Designing a nanobody against a CoA-binding protein

The target is a CoA-binding protein from the Bacteroidota/Chlorobiota group, possibly a single domain of it: MTTEDVLNNYKKIAVLGFSQNPVRPSNHITIYLQKVGYTVYGVNPGLAGREVDGIKCYGSLSEIKDEVDIVNVFRNARYLPEIIDEVLSLPYKPKVIWTQLEVVNADAKARAIAAGIDYVEDKCIYVEHKLNPNVKK

The starting nanobody is: DVQLQESGGGLVQAGGSLRLSCAASGSIDNIYVAGWWRQAPGKEREFVARITDNRITKLADSVKGRFTISIDSAENTLALQMNRLKPEDTAVYYCFALIGGLYWGQGTQVTVSS

Predicted complex (target, then binder):
């Protein structure tokens, strides 16, 4: 799927590495996604059970009581192997793993694709949503 | 708020070079990503190049090896060095920066004659 297909067809986004600090991209980008109509969930062990700027936060992806479509990864690429492990352990299959800028790992990508999960790598979801005229606004 | 203003566009013969600059009115120390998109007549806007706060660059395949993107933090500017220009590079070039919000400039015309 193209990035515009992902953004037009899916609504529920889990943000891995969400931060309460408003200067961090994982904070202000998540707020943007909520503002433009996505259902967003913040994932950060330090924020479990909290609500930050209207964003419900969970300690882990598996704690979210909803089936998410997009797993948006801000965490350092060294955590991708364990992130893939967690995604594959879910009782459902997310549609897409979307890694942010510089979050790359060829083995992690290959594992996700082999499991039938679509993969967007090394792209900023905010830039792709805002600047692509074919993404519904 | 950050305002972006492009300069350095113009007319150049094929094989020539241009350097585009994008001056920011506010600090760009906390950018997440900055870069350039372009739009040729009758075509959709397309990605050209981006640079992250870690100075990691990515260029579109059509310009890889010919264009270089950089940031000068002391002068608070984003630059695009364009070498071995082709008529296909003719477009309006827009700079952008994501720093708390997404900002972009008005565009600068680049015309490459054969």
């Amino acid at each position: 799927m193209t990035t515009e297909d992902v953004l037009n067809n899916y609504k529920k986004i889990a943000v891995l590495g969400f931060s309460q600090n408003p200067v961090r991209p994982s904070n202000h980008i998540t707020i943007y996604l909520q503002k433009v109509g996505y259902t967003v969930y913040g994932v950060n062990p330090g924020l479990a059970g909290r609500e930050v700027d209207g964003i419900k936060c969970y300690g882990s992806l598996s704690e979210i009581k909803d089936e998410v479509d997009i797993v948006n990864v801000f965490r350092n690429a060294r955590y991708l192997p364990e992130i893939i492990d967690e995604v594959l352990s879910l009782p459902y299959k997310p549609k897409v793993i979307w890694t942010q800028l510089e979050v790359v790992n060829a083995d992690a990508k290959a594992r996700a694709i082999a499991a039938g999960i679509d993969y967007v790598e090394d792209k900023c979801i905010y830039v792709e949503h805002k600047l692509n005229p074919n993404v519904k606004k | 708020d950050v305002q972006l203003q492009e300069s350095g566009g113009g007319l150049v013969q094929a094989g020539g070079s241009l350097r585009l600059s994008c001056a920011a009115s506010g600090s760009i120390d906390n950018i997440y990503v900055a870069g350039w998109w372009r739009q040729a007549p009758g075509k959709e806007r397309e990605f050209v190049a981006r640079i992250t706060d870690n100075r990691i660059t990515k260029l579109a395949d059509s310009v890889k090896g010919r264009f270089t993107i950089s940031i000068d933090s002391a002068e608070n500017t984003l630059a695009l060095q364009m070498n071995r220009l082709k008529p296909e590079d003719t477009a309006v070039y827009y700079c952008f920066a994501l720093i708390g919000g997404l900002y972009w400039g008005q565009g600068t015309q680049v015309t490459v004659s054969s």

The site includes the target's helical residues P25, H28, I29, Y126, V127, K130 and L131, along with loop residues Q100, L101, E102, D122 and C124. At the outset, the nanobody's CDR1 meets the area around P25 and L101, CDR2 faces the acidic E102 and D122, and CDR3 and framework tryptophans cover the surface from H28 to L131. Residues are numbered sequentially along each chain, not by an antibody scheme. Every structure here, and every gain, loss or tie, is computed rather than measured. Each round makes substitutions in the incumbent, the best nanobody so far, and compares the variant with it.

Is I28L tolerated without loss of predicted affinity? Yes, and predicted affinity even improves greatly. This CDR1 position has no lasting contact with the target as either isoleucine or leucine. The gains appear in CDR3, where the backbone of G100 now hydrogen bonds to the target's H28, and L102 reaches the target's V127. Moving the side chain's branch point may help the loops settle, an indirect effect that can only be inferred. The I28L variant becomes the incumbent.

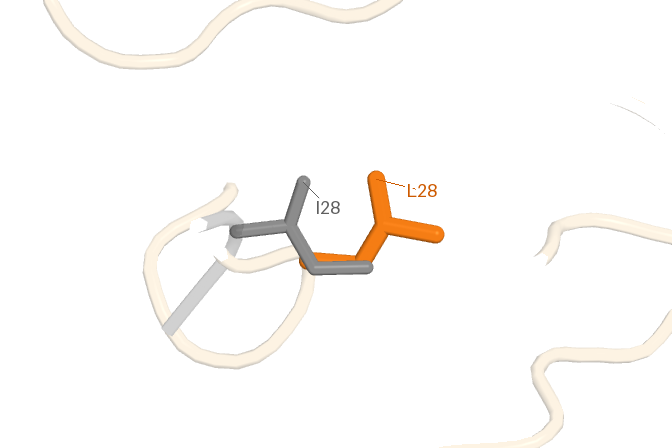
I28L is shown with the old side chain in gray and the new one in orange; target residues, blue in these close-ups, are too distant to appear here. Throughout, dashed lines are the polar contacts of just the one model drawn; a bond that most other predictions lack is treated as absent in the text.

Is it true that L98F would impair recognition of the target? True, recognition is predicted to suffer badly. In CDR3, L98 rests against the target's H28 and Y126, and phenylalanine keeps these partners while adding I29. However, the nanobody's Y32 loses that same I29, its F96 loses V127, and its E44 no longer hydrogen bonds to N134. The ring probably takes up too much room and displaces its neighbors. Leucine stays.

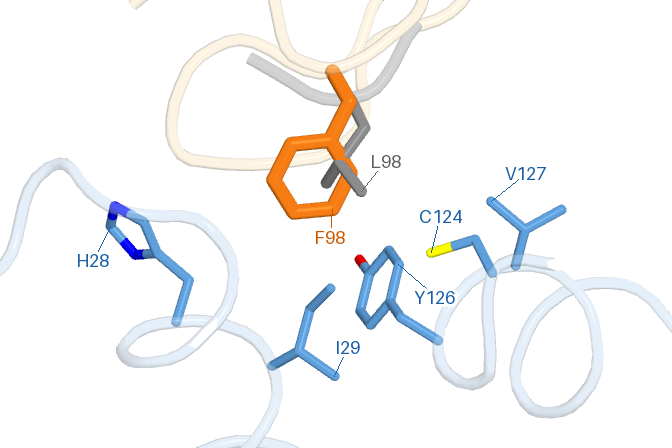
L98F is shown with the target's H28, I29, C124, Y126 and V127.

Does the V33Y/G101Y variant show enhanced predicted affinity over the incumbent? No, it is sharply diminished. V33 in CDR1 touches the target's L101, and tyrosine extends to C124 and V127 as well. In CDR3, G101 only grazes the target's Y126, and its replacement merely brushes Y126 and K130. Meanwhile the nanobody's F96 loses V127 and L131, and its L98 loses H28. Crowding is plausible, though neither tyrosine can be blamed individually. Both are dropped.

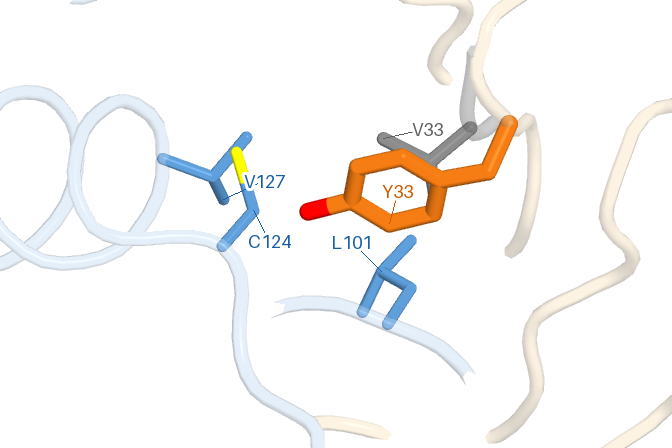
V33Y is shown with the target's L101, C124 and V127.

Is Y32W/V33F tolerated without loss of predicted affinity? No, the predicted loss is large. In the incumbent, Y32 nestles among the target's P25, I29, L101 and C124 and hydrogen bonds to Q100, while V33 also leans on L101. The variant cannot be placed reliably on the target, so its contacts are unknown. Enlarging these adjacent CDR1 residues may overfill the space, and the incumbent stands.

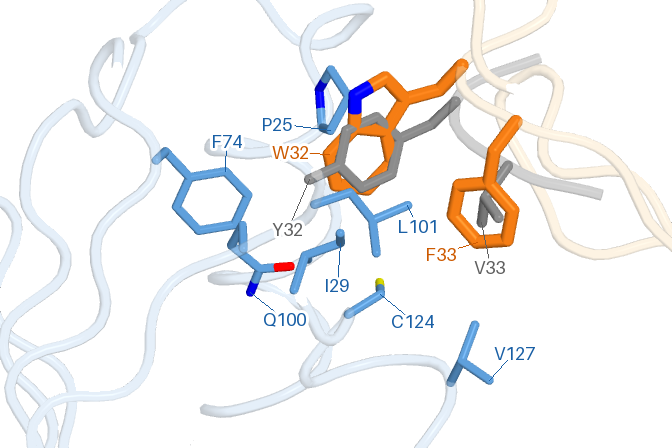
Y32W/V33F is shown with target residues including P25, I29, Q100, L101, C124 and V127.

Would V33L/F96Y impair recognition of the target? Yes, recognition is predicted to weaken. Leucine at 33 keeps the target's L101 and adds C124 and V127, while tyrosine at 96 in CDR3 touches V127 and L131 just as phenylalanine does. These contacts do not explain the decline. Extra bulk at 33 or a hydroxyl beside nonpolar side chains could be responsible, and the pair is set aside.

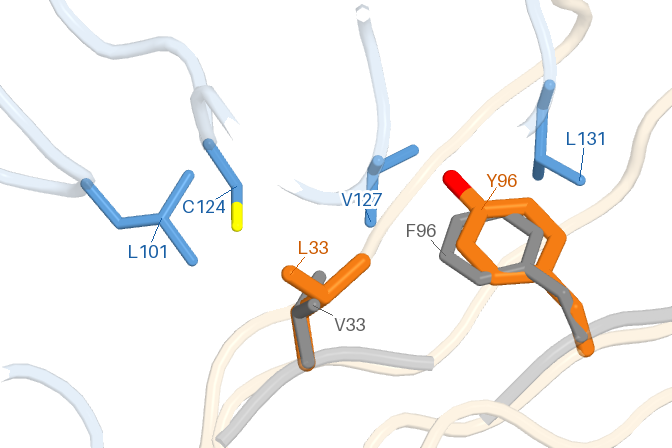
V33L/F96Y is shown with the target's L101, C124, V127 and L131.

Does I31M/D53G enhance predicted affinity over the incumbent? Yes, it is enhanced. Position 31 in CDR1 has no persistent partner before or after. In CDR2, D53 holds a negative charge close to the target's negative E102, and glycine removes it without forming a contact of its own. Relief of repulsion is the likely explanation, although this round cannot separate the substitutions. Both join I28L in the new incumbent.

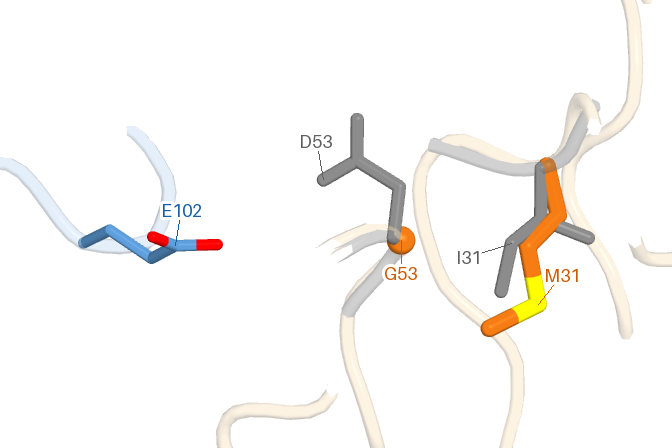
I31M/D53G is shown with the target's E102.

Can I56G/K58Y be made without loss of predicted affinity? No, predicted affinity falls steeply. In CDR2, I56 lies against the target's E102, and K58 forms a salt bridge with D122 in the incumbent. Glycine hardly reaches E102, and tyrosine finds no stable partner. The nanobody's N54 also stops pressing against E102, and its R45 loses contact with P133 and a hydrogen bond to the backbone of L131. Giving up both packing and a complementary charge probably loosens the interface, so neither substitution is kept.

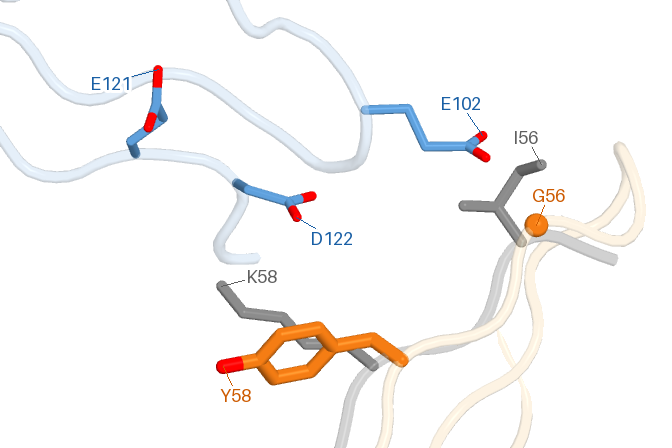
I56G/K58Y is shown with the target's E102, E121 and D122.

Is it true that Y32D/K58N would impair recognition? True, the predicted impairment is severe, and no dependable model of the complex emerges. The variant gives up Y32, with its nonpolar contacts and its hydrogen bonds to the target's Q100 and L101 backbone, together with the lysine that pairs with D122. A short, charged aspartate seems ill suited to the tyrosine's largely hydrophobic surroundings, and asparagine cannot form a salt bridge. Either could account for the result, and the incumbent is unchanged.

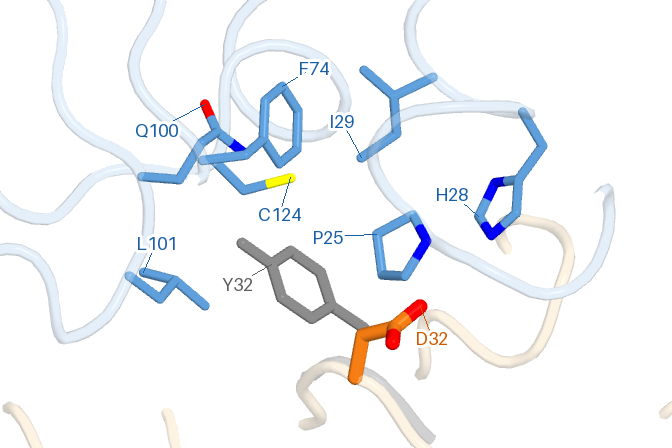
Y32D is shown with target residues including P25, I29, Q100, L101 and C124.

Does the Y32W variant show enhanced predicted affinity? No, it is greatly diminished. Tryptophan still touches the target's P25 and L101, but loses tyrosine's contacts with I29 and C124 and its hydrogen bonds to Q100 and the L101 backbone. Because this substitution comes alone, it shows that another aromatic ring is not enough in the model. The site appears to need tyrosine's shape and hydroxyl, and Y32 remains.

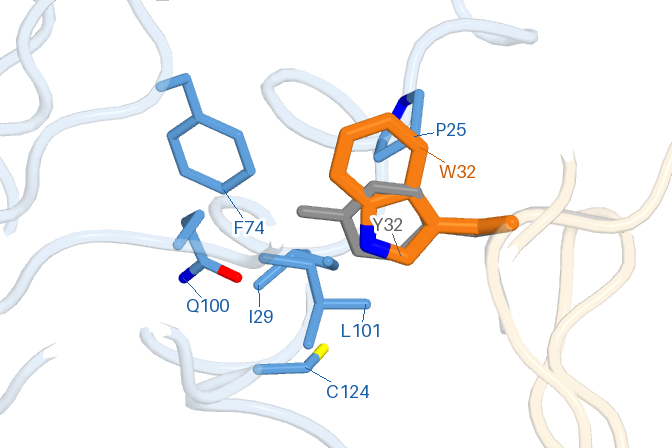
Y32W is shown with the target's P25, I29, F74, Q100, L101 and C124.

Is R50F/I56L tolerated without loss of predicted affinity? No, much of it is lost, and the variant's position on the target becomes uncertain. In the incumbent's CDR2, R50 forms a salt bridge with the target's D122, and I56 sits against E102. Trading a positive charge for a hydrophobic ring beside an aspartate looks more disruptive than trading isoleucine for leucine, but that is an inference from chemistry. The pair is discarded.

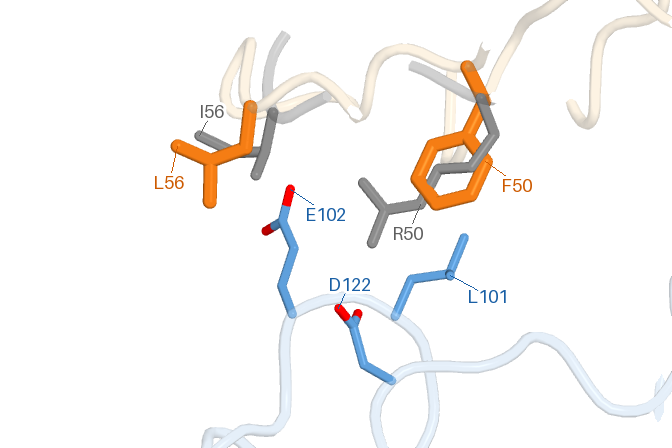
R50F/I56L is shown with the target's L101, E102 and D122.

Would M31I/N54H impair recognition of the target? No, predicted recognition stays about steady. Position 31 returns to isoleucine and still does not engage the target. At 54 in CDR2, histidine both touches and hydrogen bonds to the target's E102, as asparagine does, which suggests that either donor can serve. The tie also fits the idea that D53G supplied the earlier gain, without proving it. The incumbent keeps M31 and N54.

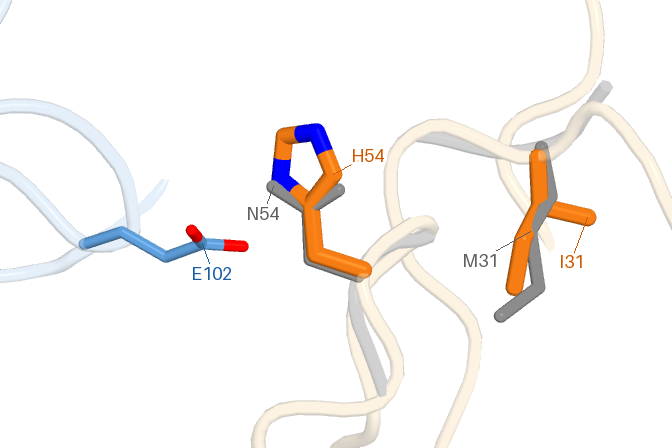
M31I/N54H is shown with the target's E102.

Does N30G/N54G enhance predicted affinity over the incumbent? No, it is diminished. Position 30 in CDR1 has no regular target partner in either form. Glycine at 54 loses the hydrogen bond to the target's E102 and is left only skimming that residue. The missing donor is a plausible cause, though added flexibility from either glycine could contribute. Both asparagines stay.

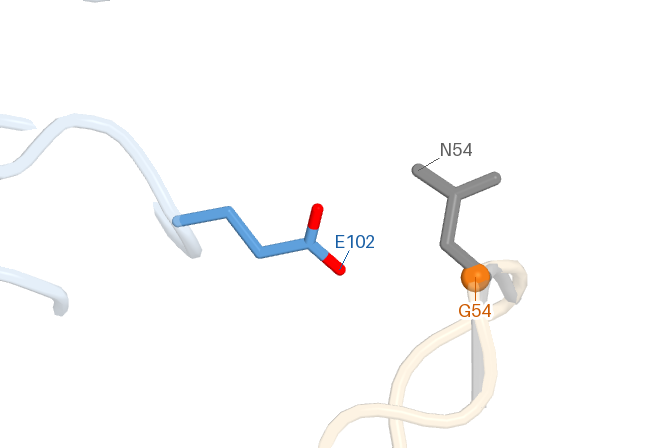
N54G is shown with the target's E102.

Is G100S tolerated without loss of predicted affinity? Yes, with predicted affinity essentially unchanged. The backbone of G100 in CDR3 hydrogen bonds to the target's H28, whereas serine makes only marginal contact. The backbone of the nanobody's neighboring I99 takes over the bond, which may explain the even result. With no clear gain, the incumbent stands.

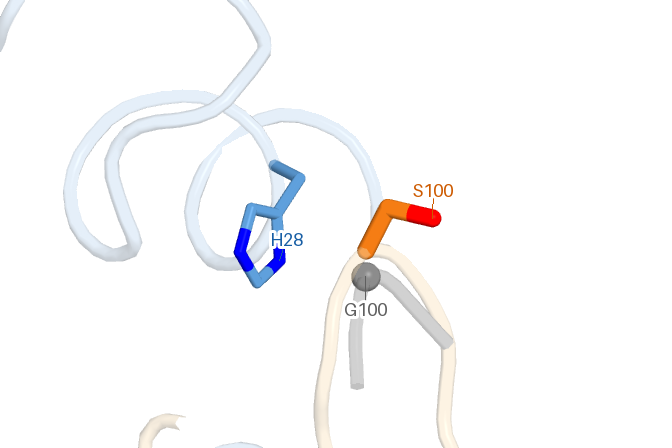
G100S is shown with the target's H28.

Is it true that T52S/I56Y would impair recognition? True, recognition is predicted to decline. In CDR2, serine keeps threonine's hydrogen bond to the target's E102 but loses its close fit against L101 and E102. Tyrosine at 56 touches E102 as isoleucine does. The nanobody's R50 gains contact with L101 and a hydrogen bond to the D122 backbone, while its N54 loses its packing against E102. Threonine's methyl group may be missed, or the tyrosine may disturb the loop. Neither substitution is carried forward.

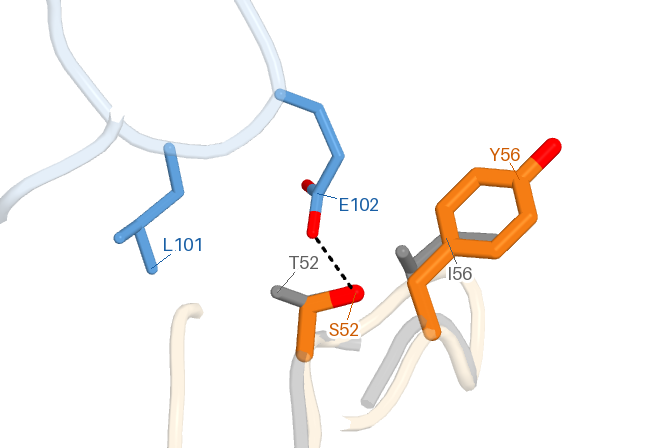
T52S/I56Y is shown with the target's L101 and E102.

Does the L98D/G100L variant show enhanced predicted affinity over the incumbent? Yes, it is enhanced. By now L98 touches the target's H28, I29 and Y126. Aspartate gives up I29, stays against the others and adds a hydrogen bond to H28. Leucine at 100 loses glycine's backbone bond to H28 but reaches a new hydrophobic partner, the target's V23. CDR3 thus seems to hand the histidine to a compact polar side chain while extending its nonpolar surface, though neither substitution can be credited alone. This variant becomes the incumbent.

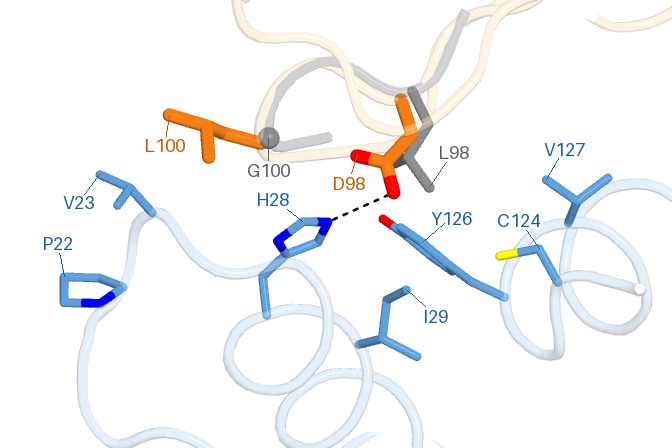
L98D/G100L is shown with target residues including V23, H28, I29 and Y126.

The best design overall carries I28L/I31M/D53G/L98D/G100L. It is predicted to bind far better than the starting nanobody, and its interface is modelled with confidence. Its sequence is: DVQLQESGGGLVQAGGSLRLSCAASGSLDNMYVAGWWRQAPGKEREFVARITGNRITKLADSVKGRFTISIDSAENTLALQMNRLKPEDTAVYYCFADILGLYWGQGTQVTVSS

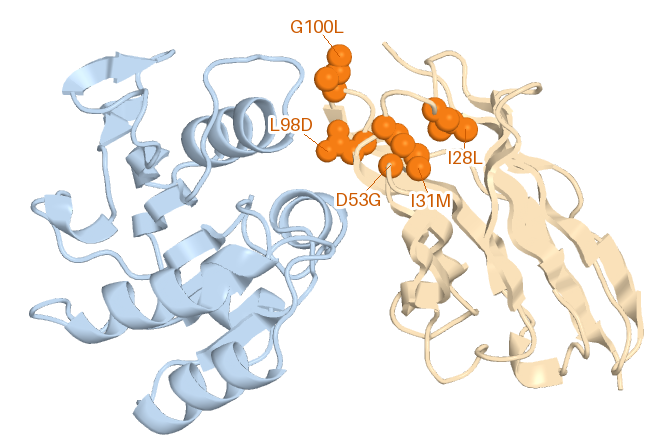
The final complex is shown with the target in pale blue, the nanobody in pale orange and the side chains that differ from the start as orange spheres.

For this target, the predictions favor a tyrosine at nanobody position 32, fitted among the target's P25, I29, L101 and C124 and hydrogen bonded to Q100 and the L101 backbone. Beside it they favor a small valine at 33, since every variant with something larger fares worse, although each also carries another substitution. Leucine is preferred to isoleucine at 28, away from the interface.

At the target's acidic patch, the favored designs keep R50 and K58 for D122, and meet E102 with T52, I56 and a hydrogen bond donor at 54, either asparagine or histidine. They leave no negative charge at 53. In CDR3, they pair D98 with the target's H28 and L100 with its V23. The nanobody's hydrophobic F96, L102 and W104 cover the target's surface from Y126 to L131, while framework residues E44 and R45 add hydrogen bonds to N134 and the L131 backbone.

The predictions argue against tryptophan at 32 and phenylalanine at 98, and against variants that remove the positive charges facing D122 or cut 54 or 56 back to glycine. Throughout, a side chain that touches more of the target is no guarantee of a better predicted fit, especially when its neighbors lose their own contacts.